Researcher: The target is an acylphosphatase from Gordonia sp., possibly one domain of a longer protein. Its sequence is: MSATQQRLTAWVHGHVQGVGFRWWTRSRALELGLVGYAANQADGRVLVVAEGPRADLDQLVDWLRNGNTPGQVTLVVDDFSVARRDLQGFHER
The binder is an antibody Fv, a VH paired with a VL. The starting design is: VH: EVQLQQSGPELVKPGASVKMSCKASGYGFTVTPSHWVKQKPGQGLEWIGYIFPYFGFTKYNEKFKGKATLTSDKSSSTAYMELSSLTSEDSAVYYCARGFSGLYWGQGTLVTVSA VL: DIVMTQSPATLSVTPGDRVSLSCRASQSIGRNLHWYRQKSHESPRLLIKYASTLLSGIPSRFSGSGSGSDFTLSINSVEPEDVGVYYCQNDRKIPLTFGSGTKLEIK

Predicted starting complex, target first:
């Protein structure tokens, strides 16, 4: 019996580029068994897209907001949708 | 095979500085944080800080700002910690460790500060 | 700083005993809690990540549980090789902080 898959789209604001944030995010996501990516945005944000069971995605969002992240996260705007199942692995982009 | 090889023991005088090294192999050193942790004899563990070598980005425990300086050399996969203005309170084993969450530790460097 | 309180300070047991080591955080840290064992004259070794995830190569007699502020490391049948000091570690916020340790020893 497999858990229902969902898709997280999270916009991470703050001093989050040039500090290793995407690599930390990848490490945490892989430990949670999630697939997706973390990508720098031209405006200084990081976009995090992840798919997996809702409980594991919730742990990732909690870590992004409240965990020991590099740099300084000031705001996370998250959204959940139906998994597209078009992702493999977890990559920094 | 992942390895962290730390430099040997140091016997130093109060007021001096010491710089120790941690040579890494077997993993992506430049994109993995290197941490440093203090353990006084027979006592617990105190986190000093980390460096993310790719950017040279550091974070310090506020308690160790001004005491410890973390640097790295990407070409030799080596992390460094310098301790300044040594006192007897600085006598300890200092560990380097790697990891994003949960740490994998080197063998430690003993520093003894003696008049 | 998040204070990690471990109890008991020392636990003396007979091989084969089931033991539990307690770790309490001064505020909620979710599941951002790791466990280490340090044998005499050795560096700490990571045993459990995120409260309950057992690392590869660690015997299955070890387990971890808890979330929020109360955590437990259990050994379901202690072996002589399990002696050492066990530390819990906060990984929720910097500074990363460790408990004072629980010394496990054999009678």
Where does this design sit, and how far can the answers be trusted?

Modeller: Structures and rankings alike are computed here, and no experiment has checked any of them. Binder residues carry the prefix H: or L: and are counted straight along each chain; target residues have no prefix. In the starting model, the heavy chain covers Trp23 and Trp24 on a target helix and the neighbouring Gly18-Val19-Gly20 loop. The light chain sits over Arg28 and Glu31, and over Asp62, Asn66 and Asn68. Each trial is compared with the current lead, and its substitutions are kept only if it comes out ahead.

Researcher: Trial 1 puts methionine in place of H:Tyr50 and valine in place of L:Tyr50. What happens?

Modeller: It comes out far behind in the prediction, so the starting design remains the current lead. H:Tyr50, in CDR-H2, lies against Trp24, while L:Tyr50, in CDR-L2, covers Arg28 and Glu31. With both replaced, the model settles on no reliable placement, so there are no new contacts to compare. Losing two aromatic rings may be the cause, but the pair can't be separated.

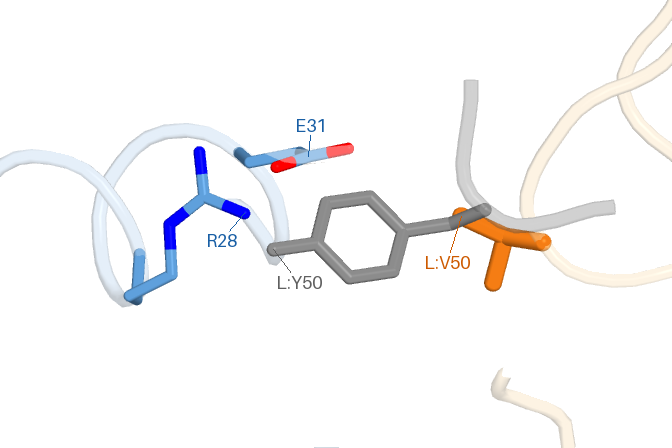
Valine (orange) in place of L:Tyr50 (gray), near the target's Arg28 and Glu31 (blue). Dashes in these pictures mark polar contacts in a single prediction; the discussion ignores those that don't recur across predictions.

Researcher: Trial 2 has glycine in place of L:Tyr50 and arginine in place of L:Leu96. How does that compare?

Modeller: The prediction puts it level with the current lead, which stays. L:Gly50 has no side chain to cover Arg28 and Glu31, and L:Arg96 loses even the light touch that L:Leu96 had on Asn68. The binder also shifts. H:Pro33 and H:Tyr50 come away from Trp24 and H:Phe52 leaves Gly20, but H:Phe52 now meets Ser27, and H:Phe100 reaches Arg28 and bonds through its backbone to Glu31. These gains perhaps offset the losses.

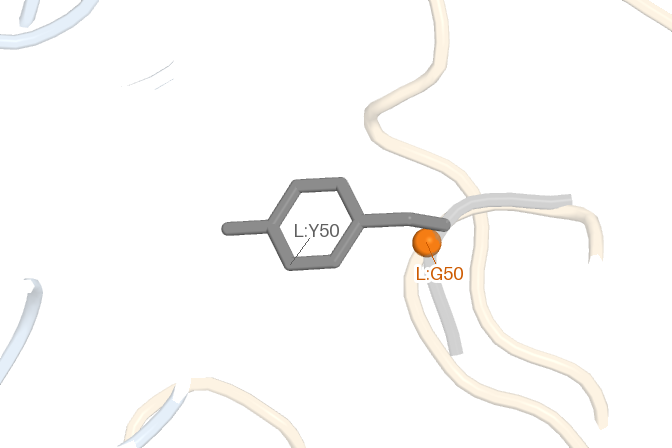
Glycine in place of L:Tyr50, with the old binder laid onto the new pose and no target residue close enough to be drawn.

Researcher: In trial 3, tyrosine goes in place of H:Thr32. Does CDR-H1 accept it?

Modeller: Far behind, according to the prediction, and the lead is unchanged. H:Thr32 makes no lasting contact with the target, so no known interaction is being removed. The variant has no dependable modelled pose. Tyrosine is much bulkier than threonine and may disturb its surroundings, but the contacts don't show this.

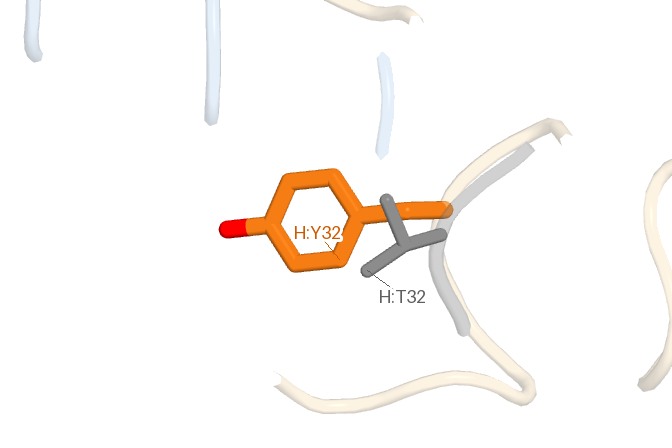
Tyrosine in place of H:Thr32, laid onto the earlier design's pose, with no target residue close enough to be drawn.

Researcher: Trial 4 places isoleucine at H:Phe100, in CDR-H3. Is any greasy side chain enough there?

Modeller: Not isoleucine: the variant falls far behind in the prediction and is dropped. H:Phe100 rests against Trp23, Trp24 and Ser27, and its backbone bonds to Trp24. With isoleucine, the complex has no trustworthy pose. A likely reason is the loss of a flat aromatic ring beside two tryptophans.

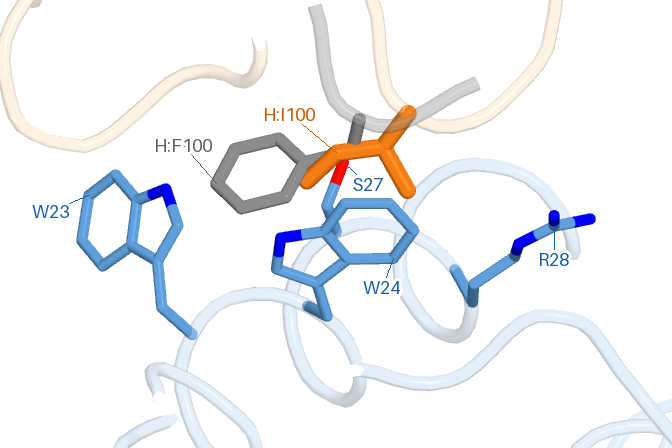
Isoleucine in place of H:Phe100, near the target's Trp23, Trp24, Ser27 and Arg28.

Researcher: Trial 5 is lysine in place of H:Tyr54, in CDR-H2. What does that do?

Modeller: This one comes out ahead in the prediction, and H:Lys54 is carried into the new current lead. The old tyrosine has no stable partner on the target, whereas the lysine lies along Trp23. Its long, flexible, positively charged chain probably suits the face of an electron-rich indole ring.

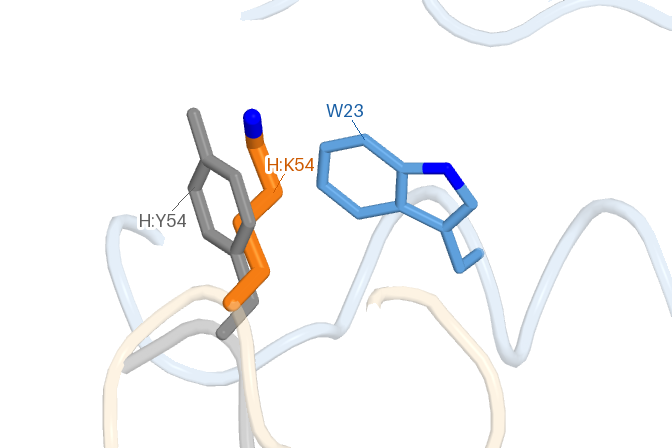
Lysine in place of H:Tyr54, near the target's Trp23.

Researcher: Trial 6 combines valine in place of H:Pro33 with asparagine in place of H:Phe57. How does the pair fare?

Modeller: Far behind the current lead, the prediction says, so neither is kept. H:Pro33 covers Trp24 and H:Phe57 covers Val19 and Pro70; their replacements make only slight contact, valine with Trp23 and asparagine with Val19. The pose moves too. H:Phe100 gains Arg28 and Glu31, but H:Tyr50 loses Trp24, H:Phe52 loses Gly20 and H:Phe55 loses Gly18. Small, polar asparagine looks a poor match for Val19 and Pro70, though the trial can't say which substitution does the harm.

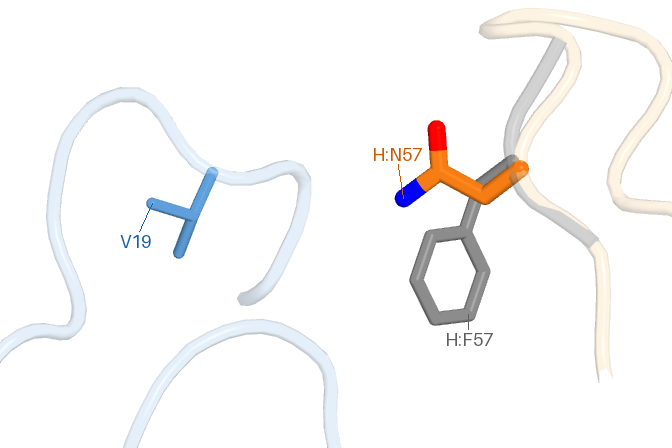
Asparagine in place of H:Phe57, with the old binder laid onto the new pose, near the target's Val19.

Researcher: Trial 7 tries isoleucine in place of H:Val31 and lysine in place of H:Ser101. Could the lysine pair with Glu31?

Modeller: The charges would allow it, yet the variant comes out far behind in the prediction, and the lead stands. Before the change, H:Val31 sits against Trp23 and H:Ser101 only grazes Glu31. Afterwards no pose can be relied on, so the hoped-for pairing can't be judged. The contacts explain neither the result nor which substitution matters.

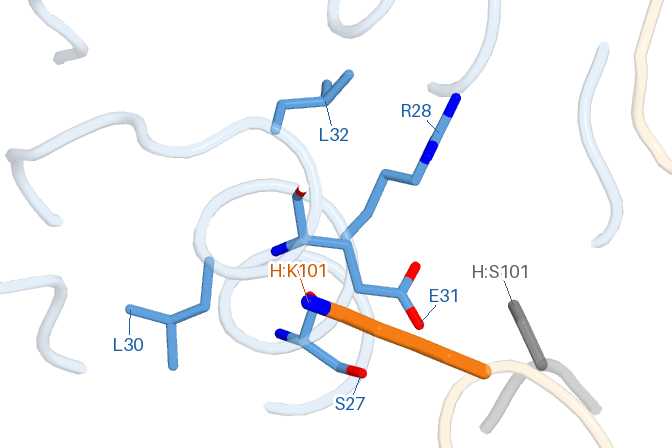
Lysine in place of H:Ser101, laid onto the earlier design's pose, near the target's Ser27, Arg28, Leu30, Glu31 and Leu32.

Researcher: For trial 8, asparagine replaces H:Phe55. What is at stake there?

Modeller: A good deal: the prediction places the variant far behind, and H:Phe55 stays. That phenylalanine fills the space over Gly18, Val19, Gly20 and Trp23. Without it, the model finds no convincing pose. Asparagine is smaller and polar, so it probably can't replace that nonpolar contact.

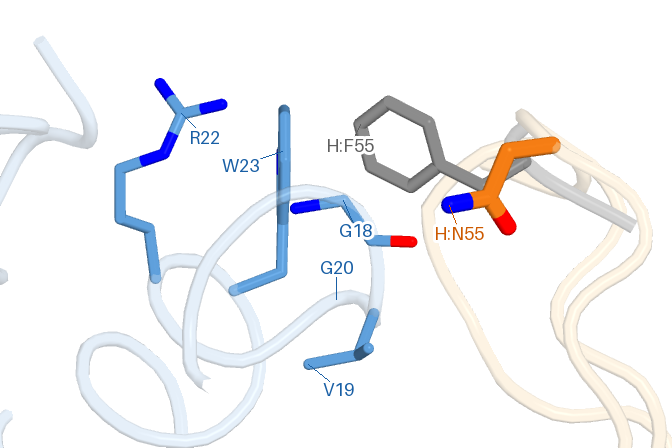
Asparagine in place of H:Phe55, laid onto the earlier design's pose, near the target's Gly18, Val19, Gly20, Arg22 and Trp23.

Researcher: Trial 9 moves to CDR-L3, with asparagine in place of L:Asp91 and glycine in place of L:Leu96. What is the result?

Modeller: It trails the current lead by a wide margin in the prediction, and both substitutions are dropped. L:Asp91 hydrogen-bonds to Asn68; L:Asn91 instead brushes Arg28 and Trp63, and L:Gly96 touches nothing steadily. The heavy chain shifts away from Trp24 and Gly20 much as in trial 2, which ranked level, so that shift alone doesn't account for the drop. Losing the aspartate's negative charge may contribute, but two changes are mixed here.

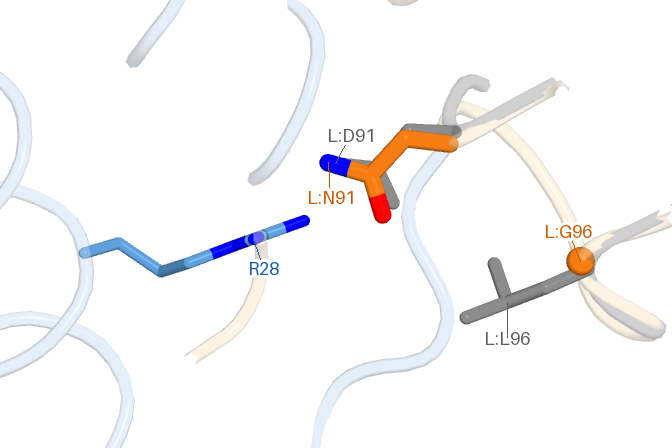
Asparagine in place of L:Asp91 and glycine in place of L:Leu96, with the old binder laid onto the new pose, near the target's Arg28.

Researcher: Trial 10 pairs valine in place of H:Phe52 with asparagine in place of L:Asp91. Where does it land?

Modeller: Far behind in the prediction, with the lead unchanged. H:Phe52 covers Gly20 and Trp23, while valine only skims Val19 and Gly20. L:Asn91 keeps a faint contact with Asn68 in place of the aspartate's hydrogen bond. L:Tyr50 gains Trp63 but loses its hydrogen bond to Glu31, and the side chain of L:Arg92 gains one to the backbone of Asn66. Valine is probably too small to cover Trp23 as phenylalanine does, but the blame can't be divided.

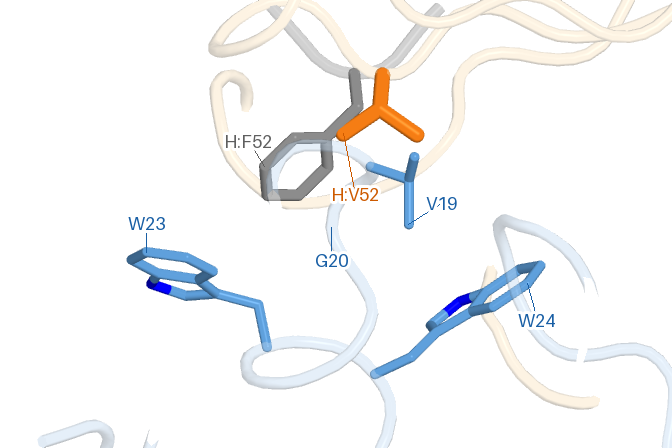
Valine in place of H:Phe52, near the target's Val19, Gly20, Trp23 and Trp24.

Researcher: In trial 11, phenylalanine takes the place of H:Lys54. Would an aromatic ring do better against Trp23?

Modeller: The prediction has it behind, plainly though not drastically, so H:Lys54 remains. Phenylalanine makes no lasting contact with the target, and the lysine's hold on Trp23 is gone. The original tyrosine had no stable contact either, which suggests that a flexible charged chain suits this spot better than a rigid ring.

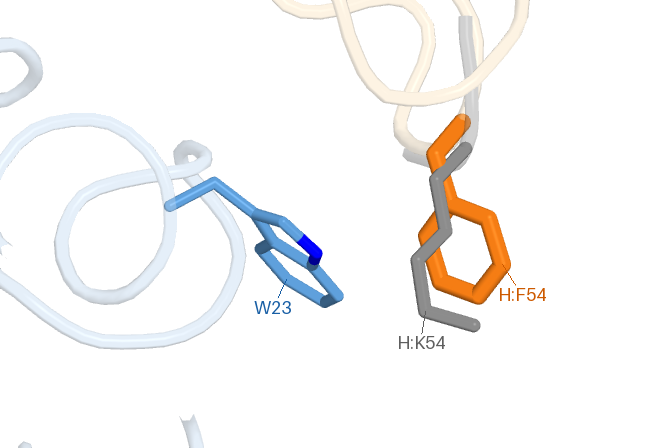
Phenylalanine in place of H:Lys54, near the target's Trp23.

Researcher: Trial 12 returns to H:Phe100, this time with valine. Does the smaller side chain work?

Modeller: No; it comes out far behind in the prediction and goes no further. The phenylalanine's contacts with Trp23, Trp24 and Ser27 have no dependable replacement, because the model can't place the variant reliably. As with isoleucine, the missing aromatic ring is the likeliest reason.

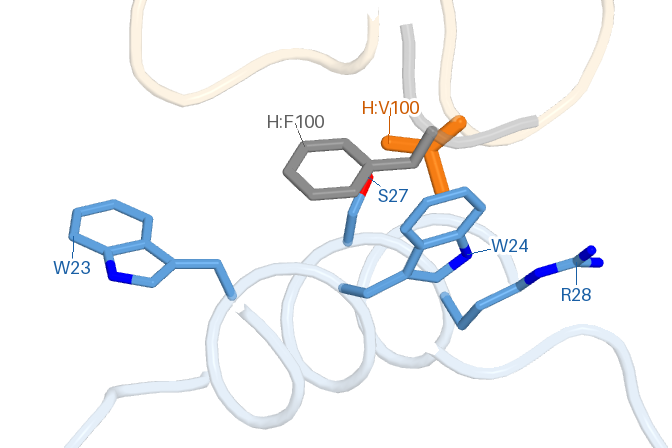
Valine in place of H:Phe100, near the target's Trp23, Trp24, Ser27 and Arg28.

Researcher: Trial 13 is glutamate in place of L:Asp91. Does the extra length matter?

Modeller: Hardly, it seems: the two designs are level in the prediction, and the lead keeps its aspartate. Both side chains hydrogen-bond to Asn68. Glutamate preserves the acidic group, which probably matters more here than the slightly longer chain.

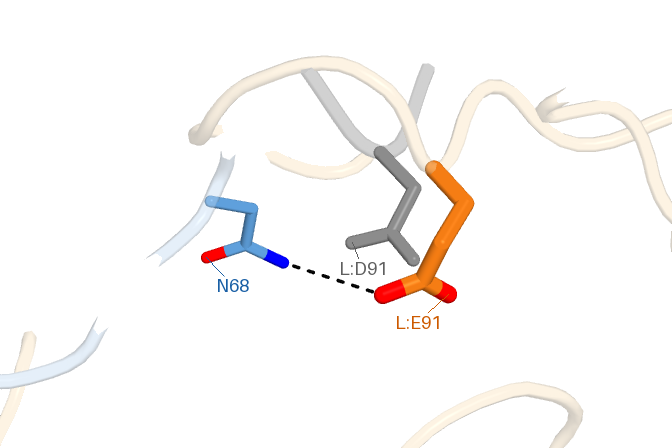
Glutamate in place of L:Asp91, near the target's Asn68.

Researcher: Trial 14 puts serine in place of H:Phe55. What becomes of the loop contact?

Modeller: The variant comes out far behind in the prediction, so the phenylalanine is retained. Its cover over Gly18, Val19, Gly20 and Trp23 is lost, with no reliable pose to show what replaces it. Serine, like asparagine, is small and polar, and probably leaves this nonpolar patch exposed.

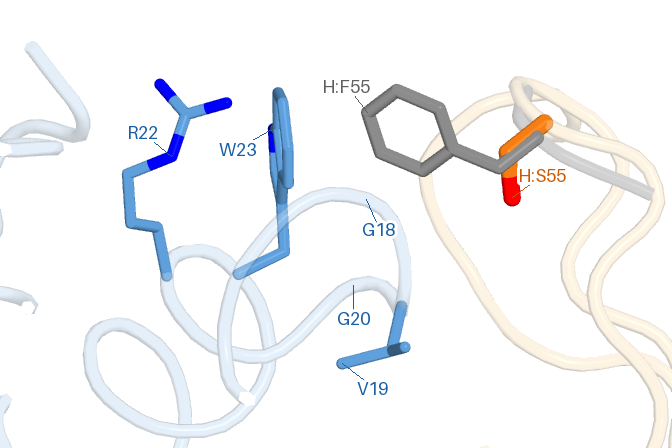
Serine in place of H:Phe55, laid onto the earlier design's pose, near the target's Gly18, Val19, Gly20, Arg22 and Trp23.

Researcher: Trial 15 combines tyrosine in place of L:Arg92 with valine in place of L:Ile94. What does giving up the arginine's charge cost?

Modeller: Nothing overall, in this pairing: the variant comes out ahead in the prediction, and both substitutions are carried forward. L:Arg92 forms a salt bridge with Asp62. L:Tyr92 exchanges it for a hydrogen bond and also covers Asp62, Asn66 and Gly67, while the backbone pairing with Asn68 survives. L:Val94 touches Asn68 more lightly than isoleucine did. Elsewhere, H:Lys59 bonds to the backbone of Thr69 and L:Asn32 to Arg28, while L:Tyr50 loses its bond to Glu31. Tyrosine's mix of ring and hydroxyl may suit this polar surface, but L:Val94's share is unknown.

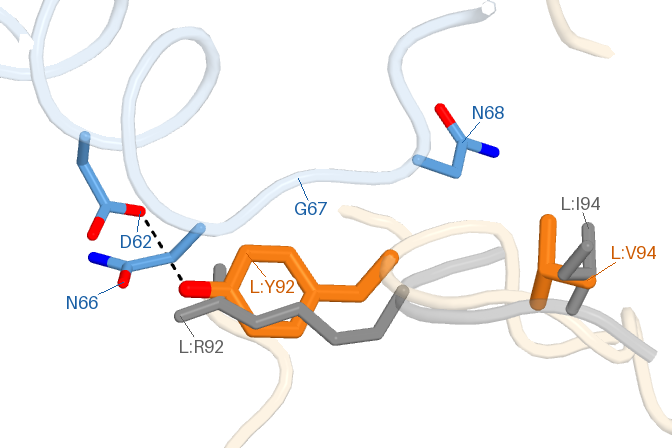
Tyrosine in place of L:Arg92 and valine in place of L:Ile94, near the target's Asp62, Asn66, Gly67 and Asn68.

Researcher: Which design is best overall?

Modeller: The one from trial 15, carrying H:Lys54, L:Tyr92 and L:Val94. It comes out far ahead of the starting design in the prediction, with a confidently modelled interface. Its sequence is: VH: EVQLQQSGPELVKPGASVKMSCKASGYGFTVTPSHWVKQKPGQGLEWIGYIFPKFGFTKYNEKFKGKATLTSDKSSSTAYMELSSLTSEDSAVYYCARGFSGLYWGQGTLVTVSA VL: DIVMTQSPATLSVTPGDRVSLSCRASQSIGRNLHWYRQKSHESPRLLIKYASTLLSGIPSRFSGSGSGSDFTLSINSVEPEDVGVYYCQNDYKVPLTFGSGTKLEIK

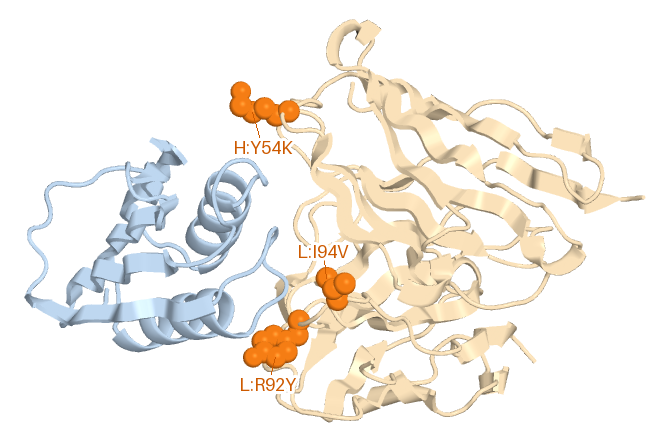
The whole final complex, with the target in pale blue, the binder in pale orange and the side chains that differ from the start as orange spheres.

Researcher: So what does this target want from a binder?

Modeller: The predictions favor an aromatic heavy-chain surface over Trp23, Trp24 and the Gly18-Gly20 loop. The clearest needs are phenylalanine at H:100, where isoleucine and valine both fail in the model, and at H:55, where asparagine and serine do. H:Phe52, H:Phe57, H:Pro33 and H:Tyr50 also line this surface, but they were changed only alongside other residues, so their individual value is less certain. At H:54, lysine against Trp23 is preferred to tyrosine or phenylalanine.

Researcher: And on the light chain?

Modeller: An acid at L:91 to bond with Asn68: aspartate and glutamate rank level, while asparagine appears only in paired trials that fall far behind. Tyrosine at L:92 looks favorable over Asp62, Asn66 and Gly67, with the caveat that L:94 changed too. L:Tyr50 touches Arg28 and Glu31, yet glycine there, paired with L:Arg96, ranks level, so it may be less critical.

Researcher: What should a designer avoid?

Modeller: The predictions warn against small or polar replacements for the phenylalanines facing the tryptophans and the glycine loop, and against tyrosine at H:32, even though that residue makes no lasting contact. Matching charges on paper isn't enough either, since adding H:Lys101 near Glu31, together with H:Ile31, leaves no reliable pose.